# Side-chain changes in a minibinder against a RusA family nuclease

The target is a RusA family crossover junction endodeoxyribonuclease from Cupriavidus.

Target sequence: MRVTLTIPGVPVPKGRPRFRNRRTKSGAEFVQAYSPEKTRSYDAVVRTLAEQAMAGRPPLTGALQVNFVAFLPVPRSWPQKRSRSALEGRVLPTYRPDLDNMIKNVLDGSNGILFADDSLITDMVVSKRYSDRPRAVLEVIELDPESEVQS

Starting binder sequence: QEEKKKKRKKFLKEKALVLKYLQEQDKEIGKKGSPYYSKLYQKAVKLFEKNDEKGLKKSLKISKKVIKELQQQ

The two are predicted to dock like this:
């Protein structure tokens, strides 16, 4: 079984334990949670889309492969040539948000809806790319229903 | 209390509807879109993310336009 979820908008990372903006240019660049409203809104969107994708079906219980792509906007300051290269996949995103925080947020929002528990995930393929259509795409593939672990 | 619950339920229903249209717009752009439609997508998403009635209505209007135009090509 295969389920695909496309979450519109710039992917929102999992809210982090507090970083204060601090003094200098050390790495803690404003990574504390945005407004609680924005974080809750994204979480609600993920849950709504997961429910719509399942269409009343029960969560998957077999061994799962997860494929995830975060499509990030090209910085507006970039020259046209670099922006084109980014959209064509020749320049890869190496700025925040971190890939692991983006997928963690989407998996948390999908847990108990797309799949019974995230412990069922045996394989992950994750990437981030530039796009002129920012979004997150999650694909969940049930590898073999007979391989599921029963408790 | 009753009035508040009714407004929230209506808002959530409209939000879910707008989200379905954002999904359909994305699908159509993926088939045969252009930079013009990608800009409309970005605008529709920003309006949706305002998370208020005015933004939802404007976002829905854009999504319906995009879907209609791309389906008729």
């Amino acid at each position: 079984m295969r389920v695909t979820l496309t979450i519109p908008g710039v992917p929102v990372p999992k809210g982090r334990p507090r970083f204060r903006n601090r003094r200098t240019k050390s790495g803690a660049e404003f990574v504390q949670a945005y407004s609680p409203e924005k974080t809750r809104s994204y979480d609600a969107v993920v849950r709504t889309l997961a429910e719509q994708a399942m269409a009343g079906r029960p969560p998957l219980t077999g061994a799962l492969q997860v494929n995830f792509v975060a499509f990030l906007p090209v910085p507006r300051s970039w020259p046209q040539k670099r922006s084109r290269s980014a959209l064509e996949g020749r320049v890869l995103p190496t700025y925040r948000p971190d890939l692991d925080n983006m997928i963690k947020n989407v998996l948390d929002g999908s847990n108990g809806i797309l799949f019974a528990d995230d412990s069922l995930i045996t394989d992950m393929v994750v990437s981030k790319r530039y796009s002129d259509r920012p979004r997150a795409v999650l694909e969940v593939i049930e590898l073999d229903p007979e391989s599921e672990v029963q408790s | 209390q009753e009035e508040k619950k009714k407004k929230r339920k209506k808002f959530l229903k409209e939000k879910a509807l707008v989200l379905k249209y954002l999904q359909e717009q994305d699908k159509e752009i993926g088939k045969k879109g252009s930079p013009y439609y990608s800009k409309l997508y970005q605008k529709a998403v920003k309006l949706f993310e305002k998370n208020d009635e005015k933004g939802l209505k404007k976002s829905l209007k854009i999504s319906k336009k995009v879907i209609k135009e791309l389906q008729q090509q």

All structures and binding effects described here were computed, not measured.

## Asp26Thr, Tyr41Trp, Gln42Trp and Glu49Trp

Together, these changes to the starting binder were predicted to weaken binding greatly. Binder Asp26 had formed salt bridges with target Arg133 and Arg135, which neutral threonine cannot do, and bulky tryptophans may have crowded the interface. The complex could not be modelled reliably, so the cause remained uncertain.

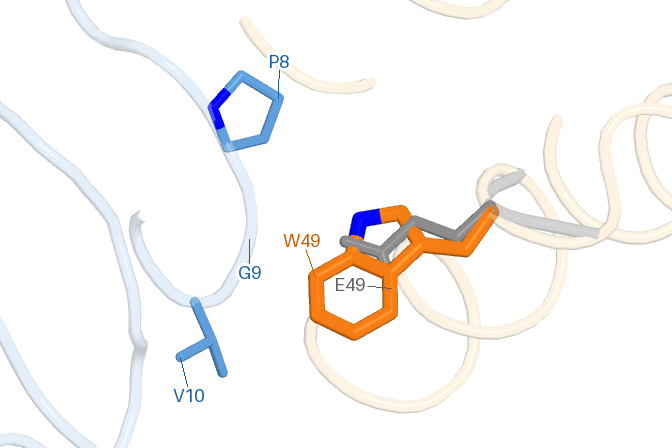
Glu49Trp overlaid on the earlier pose near target Pro8, Gly9 and Val10, with the old side chain gray, the new one orange and target residues blue. Throughout, dashed lines are the polar contacts of just the one model drawn; the text follows the consensus of the predictions, so the two can differ.

## Tyr41Trp

On its own, Tyr41Trp was predicted to strengthen binding, and this became the best design so far. On the binder's second helix, tyrosine had rested against target Pro8, Arg133 and Pro134, hydrogen bonding to the backbone of Gly9 and Pro134. Tryptophan gave up the Gly9 bond but kept the one to Pro134, and lay against Pro8, Arg133 and Arg135. Binder Asp26 also gained a hydrogen bond to target Thr6. The broader ring probably suited a surface made of proline and long arginine side chains.

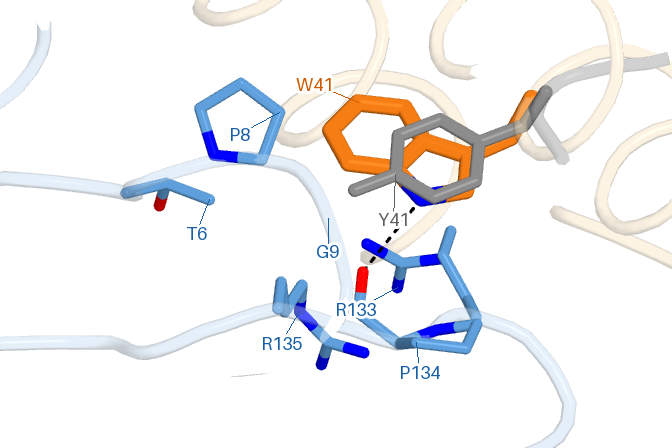
Tyr41Trp among target Pro8, Gly9, Arg133, Pro134 and Arg135.

## Ala16Thr, Gln23Phe, Pro35Val and Glu49Gln

Predicted binding weakened sharply with this set, which left no trustworthy model of the complex. On the binder's first helix, Gln23 had hydrogen bonded to the backbone of target Thr6 and touched Leu49. Phenylalanine cannot supply that bond, a plausible cost, though the other changes may have contributed.

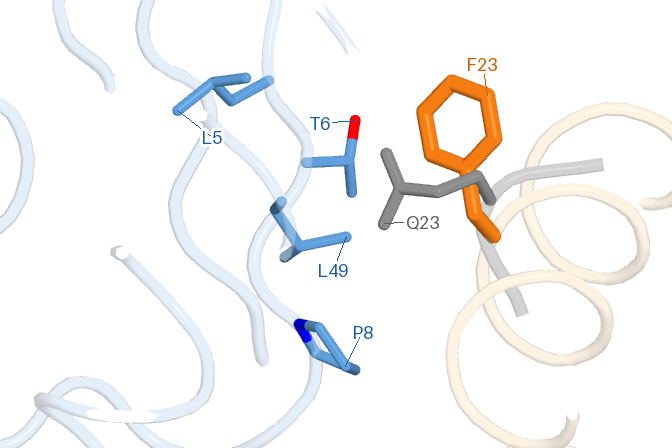
Gln23Phe near target Leu5, Thr6, Pro8 and Leu49.

## Glu49Ile

This change was predicted to weaken binding. Binder Glu49 had only grazed target Pro8 and Gly9, and isoleucine merely brushed Gly9. It found no real hydrophobic contact, but such faint interactions did not explain the loss.

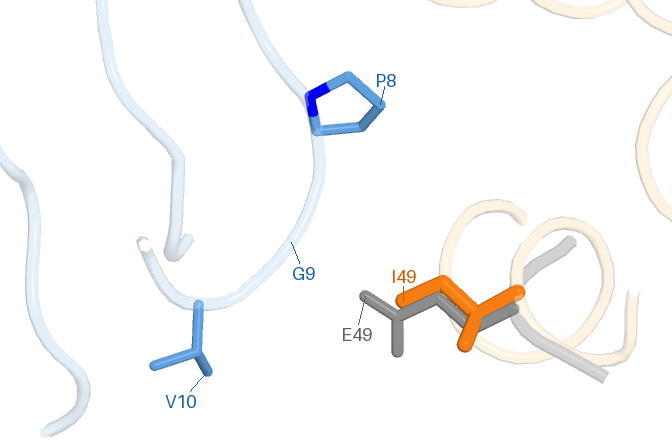
Glu49Ile beside target Pro8, Gly9 and Val10.

## Glu53Leu

Glu53Leu left predicted binding essentially unchanged and was not kept. Neither side chain, on the binder's third helix, engaged the target consistently. The hydrogen bond from binder Trp41 to target Pro134 disappeared without evident cost.

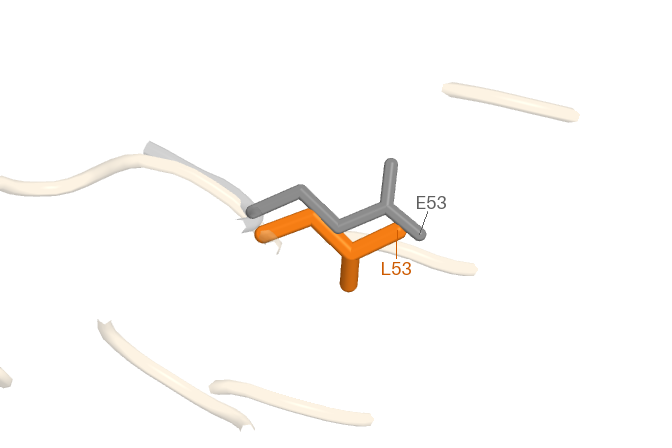
Glu53Leu, with no target residue near enough to draw.

## Ala16Met, Leu22Phe, Asp26Glu and Val45Tyr

This design was predicted to bind much more weakly. The new side chains all reached the target: Met16 met Thr48, Phe22 and Tyr45 touched Pro8, and Glu26 kept the salt bridges. However, binder Leu19 lost contact with target Pro8 and Leu49, and binder Gln42 no longer leaned on Pro134. The added bulk may have propped the helices away from their close fit.

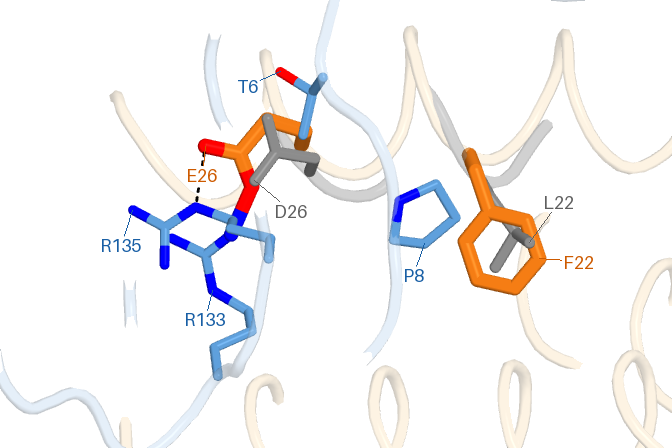
Asp26Glu and Leu22Phe with target Thr6, Pro8, Arg133 and Arg135.

## Lys46Trp

Lys46Trp made no appreciable difference to predicted binding and was set aside. Although on the same binder helix as Trp41, neither lysine nor tryptophan made lasting contact with the target, so the large ring apparently had nothing to cover.

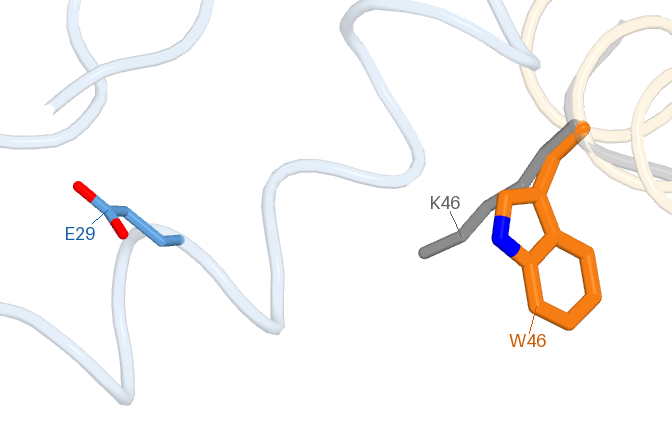
Lys46Trp with target Glu29.

## Gln23Ala, Ser38Ala, Trp41Tyr and Gln42Lys

The prediction for this combination was weaker binding. Binder Ala23 lost the hydrogen bond to target Thr6, while Ala38 and Lys42 lost those to Asp132. Tyr41 recovered its bond to Gly9 but left Arg135. Elsewhere, binder Asp26 stopped hydrogen bonding to Thr6, and binder Val45 came away from Pro8. The stripped polar contacts and the smaller ring could both have mattered.

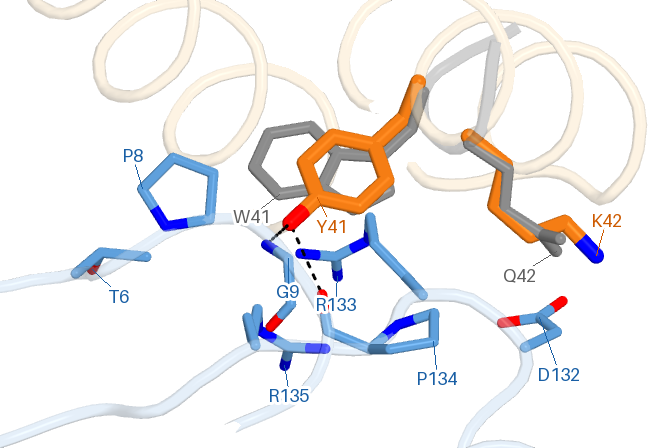
Trp41Tyr and Gln42Lys near target Pro8, Gly9, Asp132, Pro134 and Arg135.

## Lys15Arg, Leu19Val, Lys20Pro and Gln42Glu

These changes were predicted to weaken binding severely, and the binder could not be placed with confidence. Its Leu19 had nestled against target Pro8, Val45, Thr48 and Leu49, a largely nonpolar patch that shorter valine might not fill. Proline also tends to break helices, and Glu42 would bring negative charge near target Asp132.

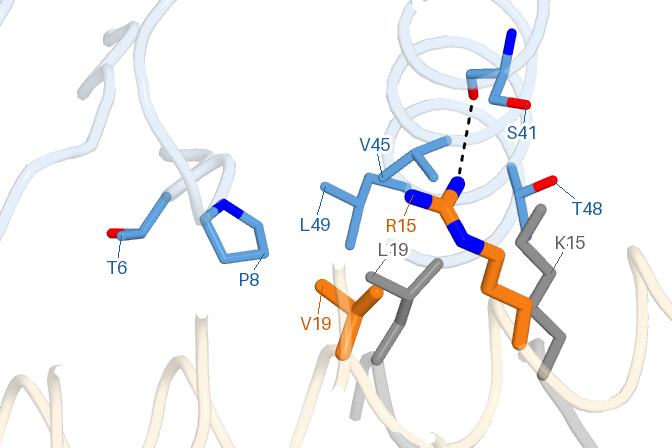
Leu19Val and Lys15Arg near target Pro8, Val45, Thr48 and Leu49.

## Gln1Asn, Phe11Leu, Tyr21Lys and Gln42Arg

Predicted binding held about level, and the set was not carried forward. Binder positions 1, 11 and 21 had no persistent contact with the target before or after. Arg42 did what glutamine had done, hydrogen bonding to the backbone of target Asp132 and resting on Pro134.

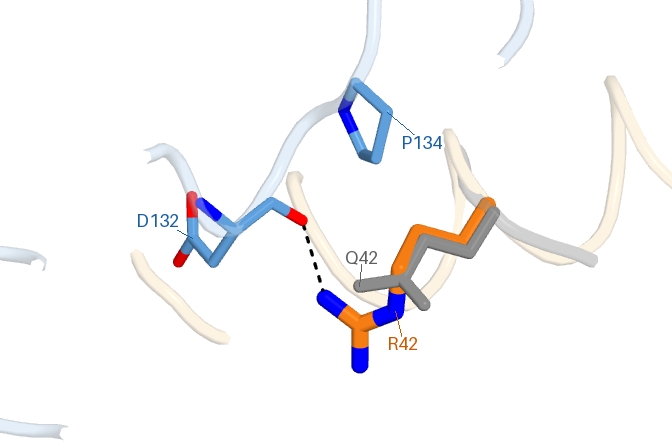
Gln42Arg beside target Asp132 and Pro134.

## Asp26Glu

Alone, Asp26Glu was predicted to have little effect on binding, so aspartate stayed. Glutamate preserved the salt bridges with target Arg133 and Arg135, although its hydrogen bond to Thr6 was gone, as was that of binder Trp41 to Pro134. Charge seemed to matter more here than exact length.

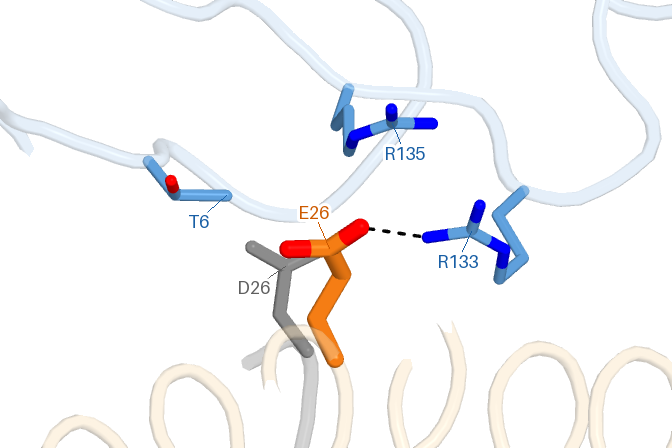
Asp26Glu with target Thr6, Arg133 and Arg135.

## Leu19Val, Lys20Ala, Ser38Asp and Glu49Asp

A large loss of binding was predicted, with no dependable arrangement of the two chains. The changes shortened binder Leu19 at the nonpolar patch and removed the Lys20 side chain that had lain along target Gln52. They also put a negative charge at binder position 38, where serine had hydrogen bonded to the acidic target Asp132. Any of these might have been responsible.

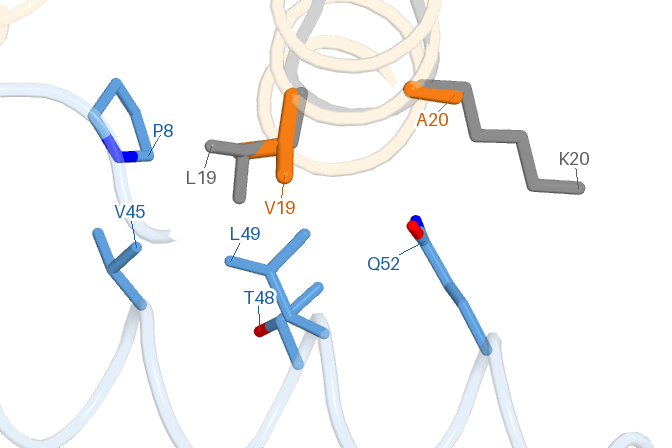
Leu19Val and Lys20Ala overlaid on the earlier pose near target Pro8, Val45, Thr48, Leu49 and Gln52.

## Leu19His, Gly30Ala, Ser38Asn and Gln42Ala

This group was predicted to weaken binding markedly, leaving the binder's placement uncertain. Polar histidine was probably a poor substitute for leucine against target Val45 and Leu49. Binder Ala42 also lacked a side chain able to hydrogen bond to target Asp132, so position 19 could not be singled out.

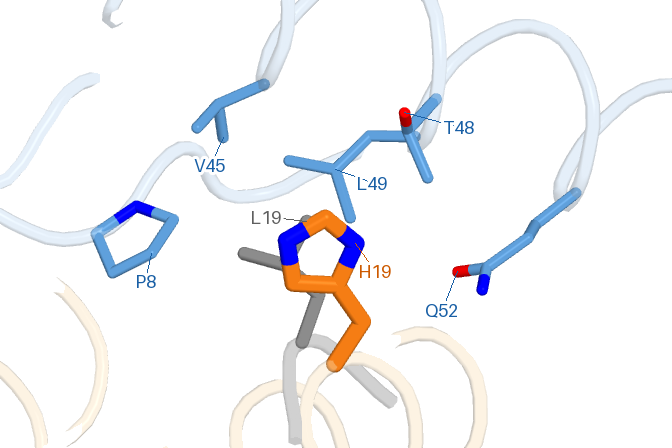
Leu19His facing target Pro8, Val45, Thr48, Leu49 and Gln52.

## Lys10Arg, Lys20Arg, Gln25Met and Gln42Arg

These changes were predicted to strengthen binding, and all were carried forward in the best design so far. Binder Arg20 lay against target Gln52 as lysine had, Arg42 retained the contacts with Asp132 and Pro134, and positions 10 and 25 stayed clear of the target. The contacts therefore did not explain the gain. Gln42Arg had already appeared in a neutral design, and no single change could be credited.

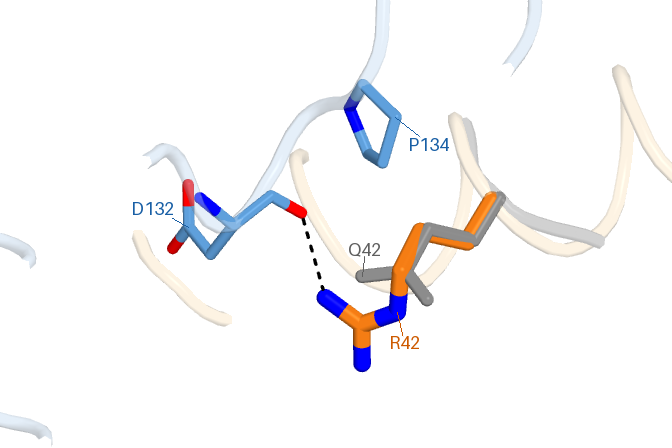
Gln42Arg next to target Asp132 and Pro134.

## Leu19Met, Arg20Tyr, Trp41Tyr and Arg42Gln

Compared with the arginine-bearing design, this one was predicted to bind more weakly. Binder Met19 held the target's helix but lost Pro8, and Tyr20 only skimmed Gln52. Tyr41 gave up Arg135, Gln42 no longer lay on Pro134, and binder Asp26 lost its hydrogen bond to Thr6. The fit appeared to loosen in several places at once.

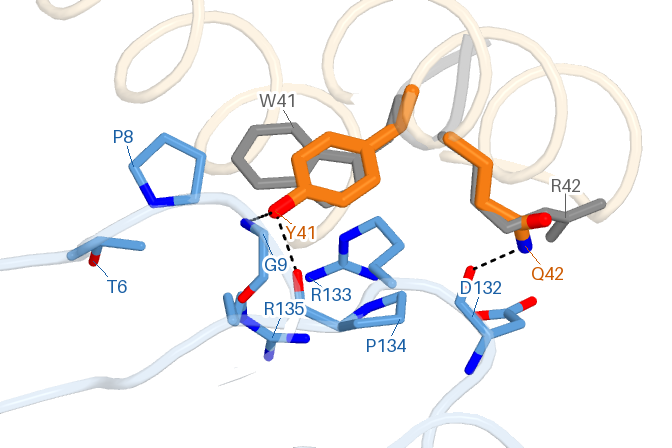
Trp41Tyr and Arg42Gln among target Pro8, Asp132, Arg133, Pro134 and Arg135.

## Asp26Phe

This single change was predicted to weaken binding drastically, and no credible complex emerged. Binder Asp26 had paired with target Arg133 and Arg135 and hydrogen bonded to Thr6. A bulky, uncharged ring can form neither salt bridges nor that bond. Since glutamate had been tolerated, the lost charge was a likely cause, perhaps along with crowding.

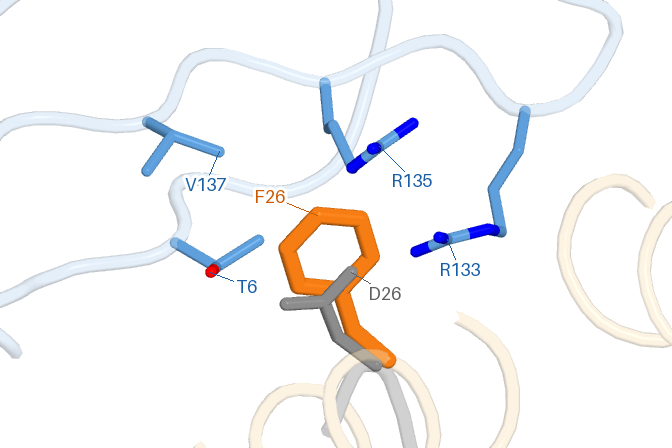
Asp26Phe overlaid on the earlier pose near target Thr6, Arg133, Arg135 and Val137.

## Ala16His, Gly30Ser, Ser38His and Trp41Tyr

Binding was predicted to weaken with this set. Binder His16 gained a hydrogen bond to target Thr48 but lost the backbone bond to Gln52. His38 kept its bond to Asp132, and Ser30, like glycine, scarcely reached Arg133. Meanwhile binder Leu19, Leu22 and Tyr41 all lost touch with target Pro8, and the Asp26 bond to Thr6 vanished. The new contacts apparently could not make up for these losses.

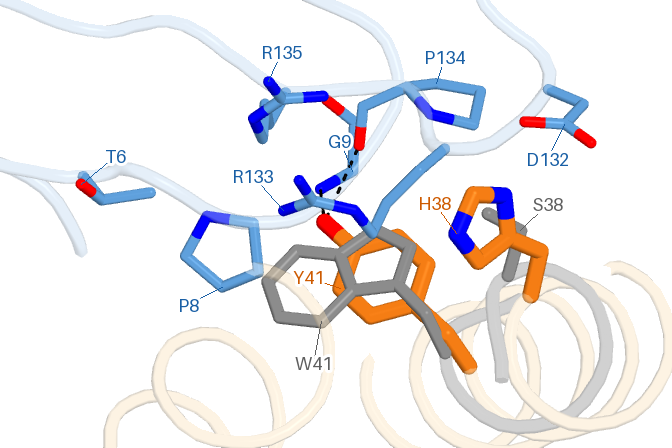
Trp41Tyr and Ser38His near target Pro8, Asp132, Arg133, Pro134 and Arg135.

## Pro35Ala

Predicted binding was much the same with Pro35Ala, which was not kept. Proline and alanine on the binder's second helix each made only glancing contact with target Asp132, so there was probably little to gain or lose.

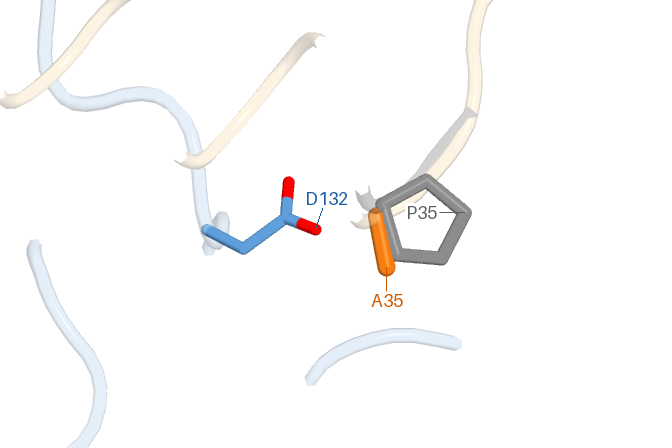
Pro35Ala beside target Asp132.

## The best design and what this target favors

The best design overall carried Tyr41Trp together with Lys10Arg, Lys20Arg, Gln25Met and Gln42Arg. It was predicted to bind far more strongly than the starting binder, with a confidently modelled interface.

Final binder sequence: QEEKKKKRKRFLKEKALVLRYLQEMDKEIGKKGSPYYSKLWRKAVKLFEKNDEKGLKKSLKISKKVIKELQQQ

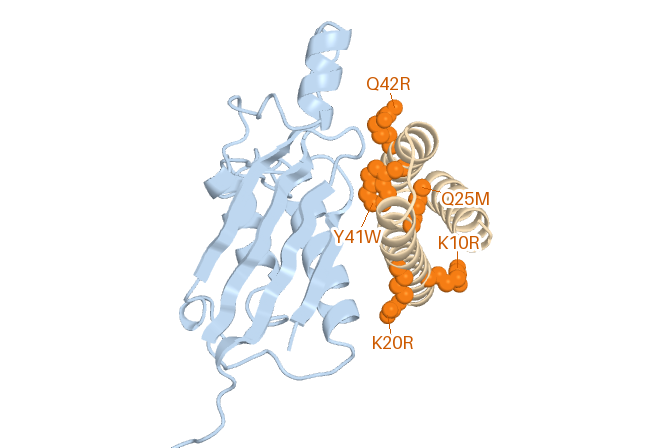
The final complex, with the target pale blue, the binder pale orange and side chains that differ from the start as orange spheres.

The predictions favor an acidic side chain at binder position 26, aspartate or glutamate, facing target Arg133 and Arg135. They favor tryptophan over tyrosine at position 41, spanning those arginines and Pro8. These preferences have the firmest support, because single changes tested them.

Evidence from combined changes suggests keeping a close nonpolar fit, with binder Leu19, Leu22 and Val45 around target Pro8, and Leu19 and Phe48 against the target's helix. Around this core, the models favor hydrogen bonds from binder Gln23 to target Thr6, and from Ser38 and Arg42 or Gln42 to Asp132. A small Ala16 and a long Arg20 or Lys20 suit the region by target Gln52.

The predictions argue against phenylalanine at binder position 26 and isoleucine at 49. Less certainly, they discourage smaller or polar residues at 19, extra bulk at 16, 22 and 45, proline within the first helix, and acidic residues near target Asp132. Hydrophobic side chains that do not reach the target, as at binder positions 46 and 53, offer no predicted benefit.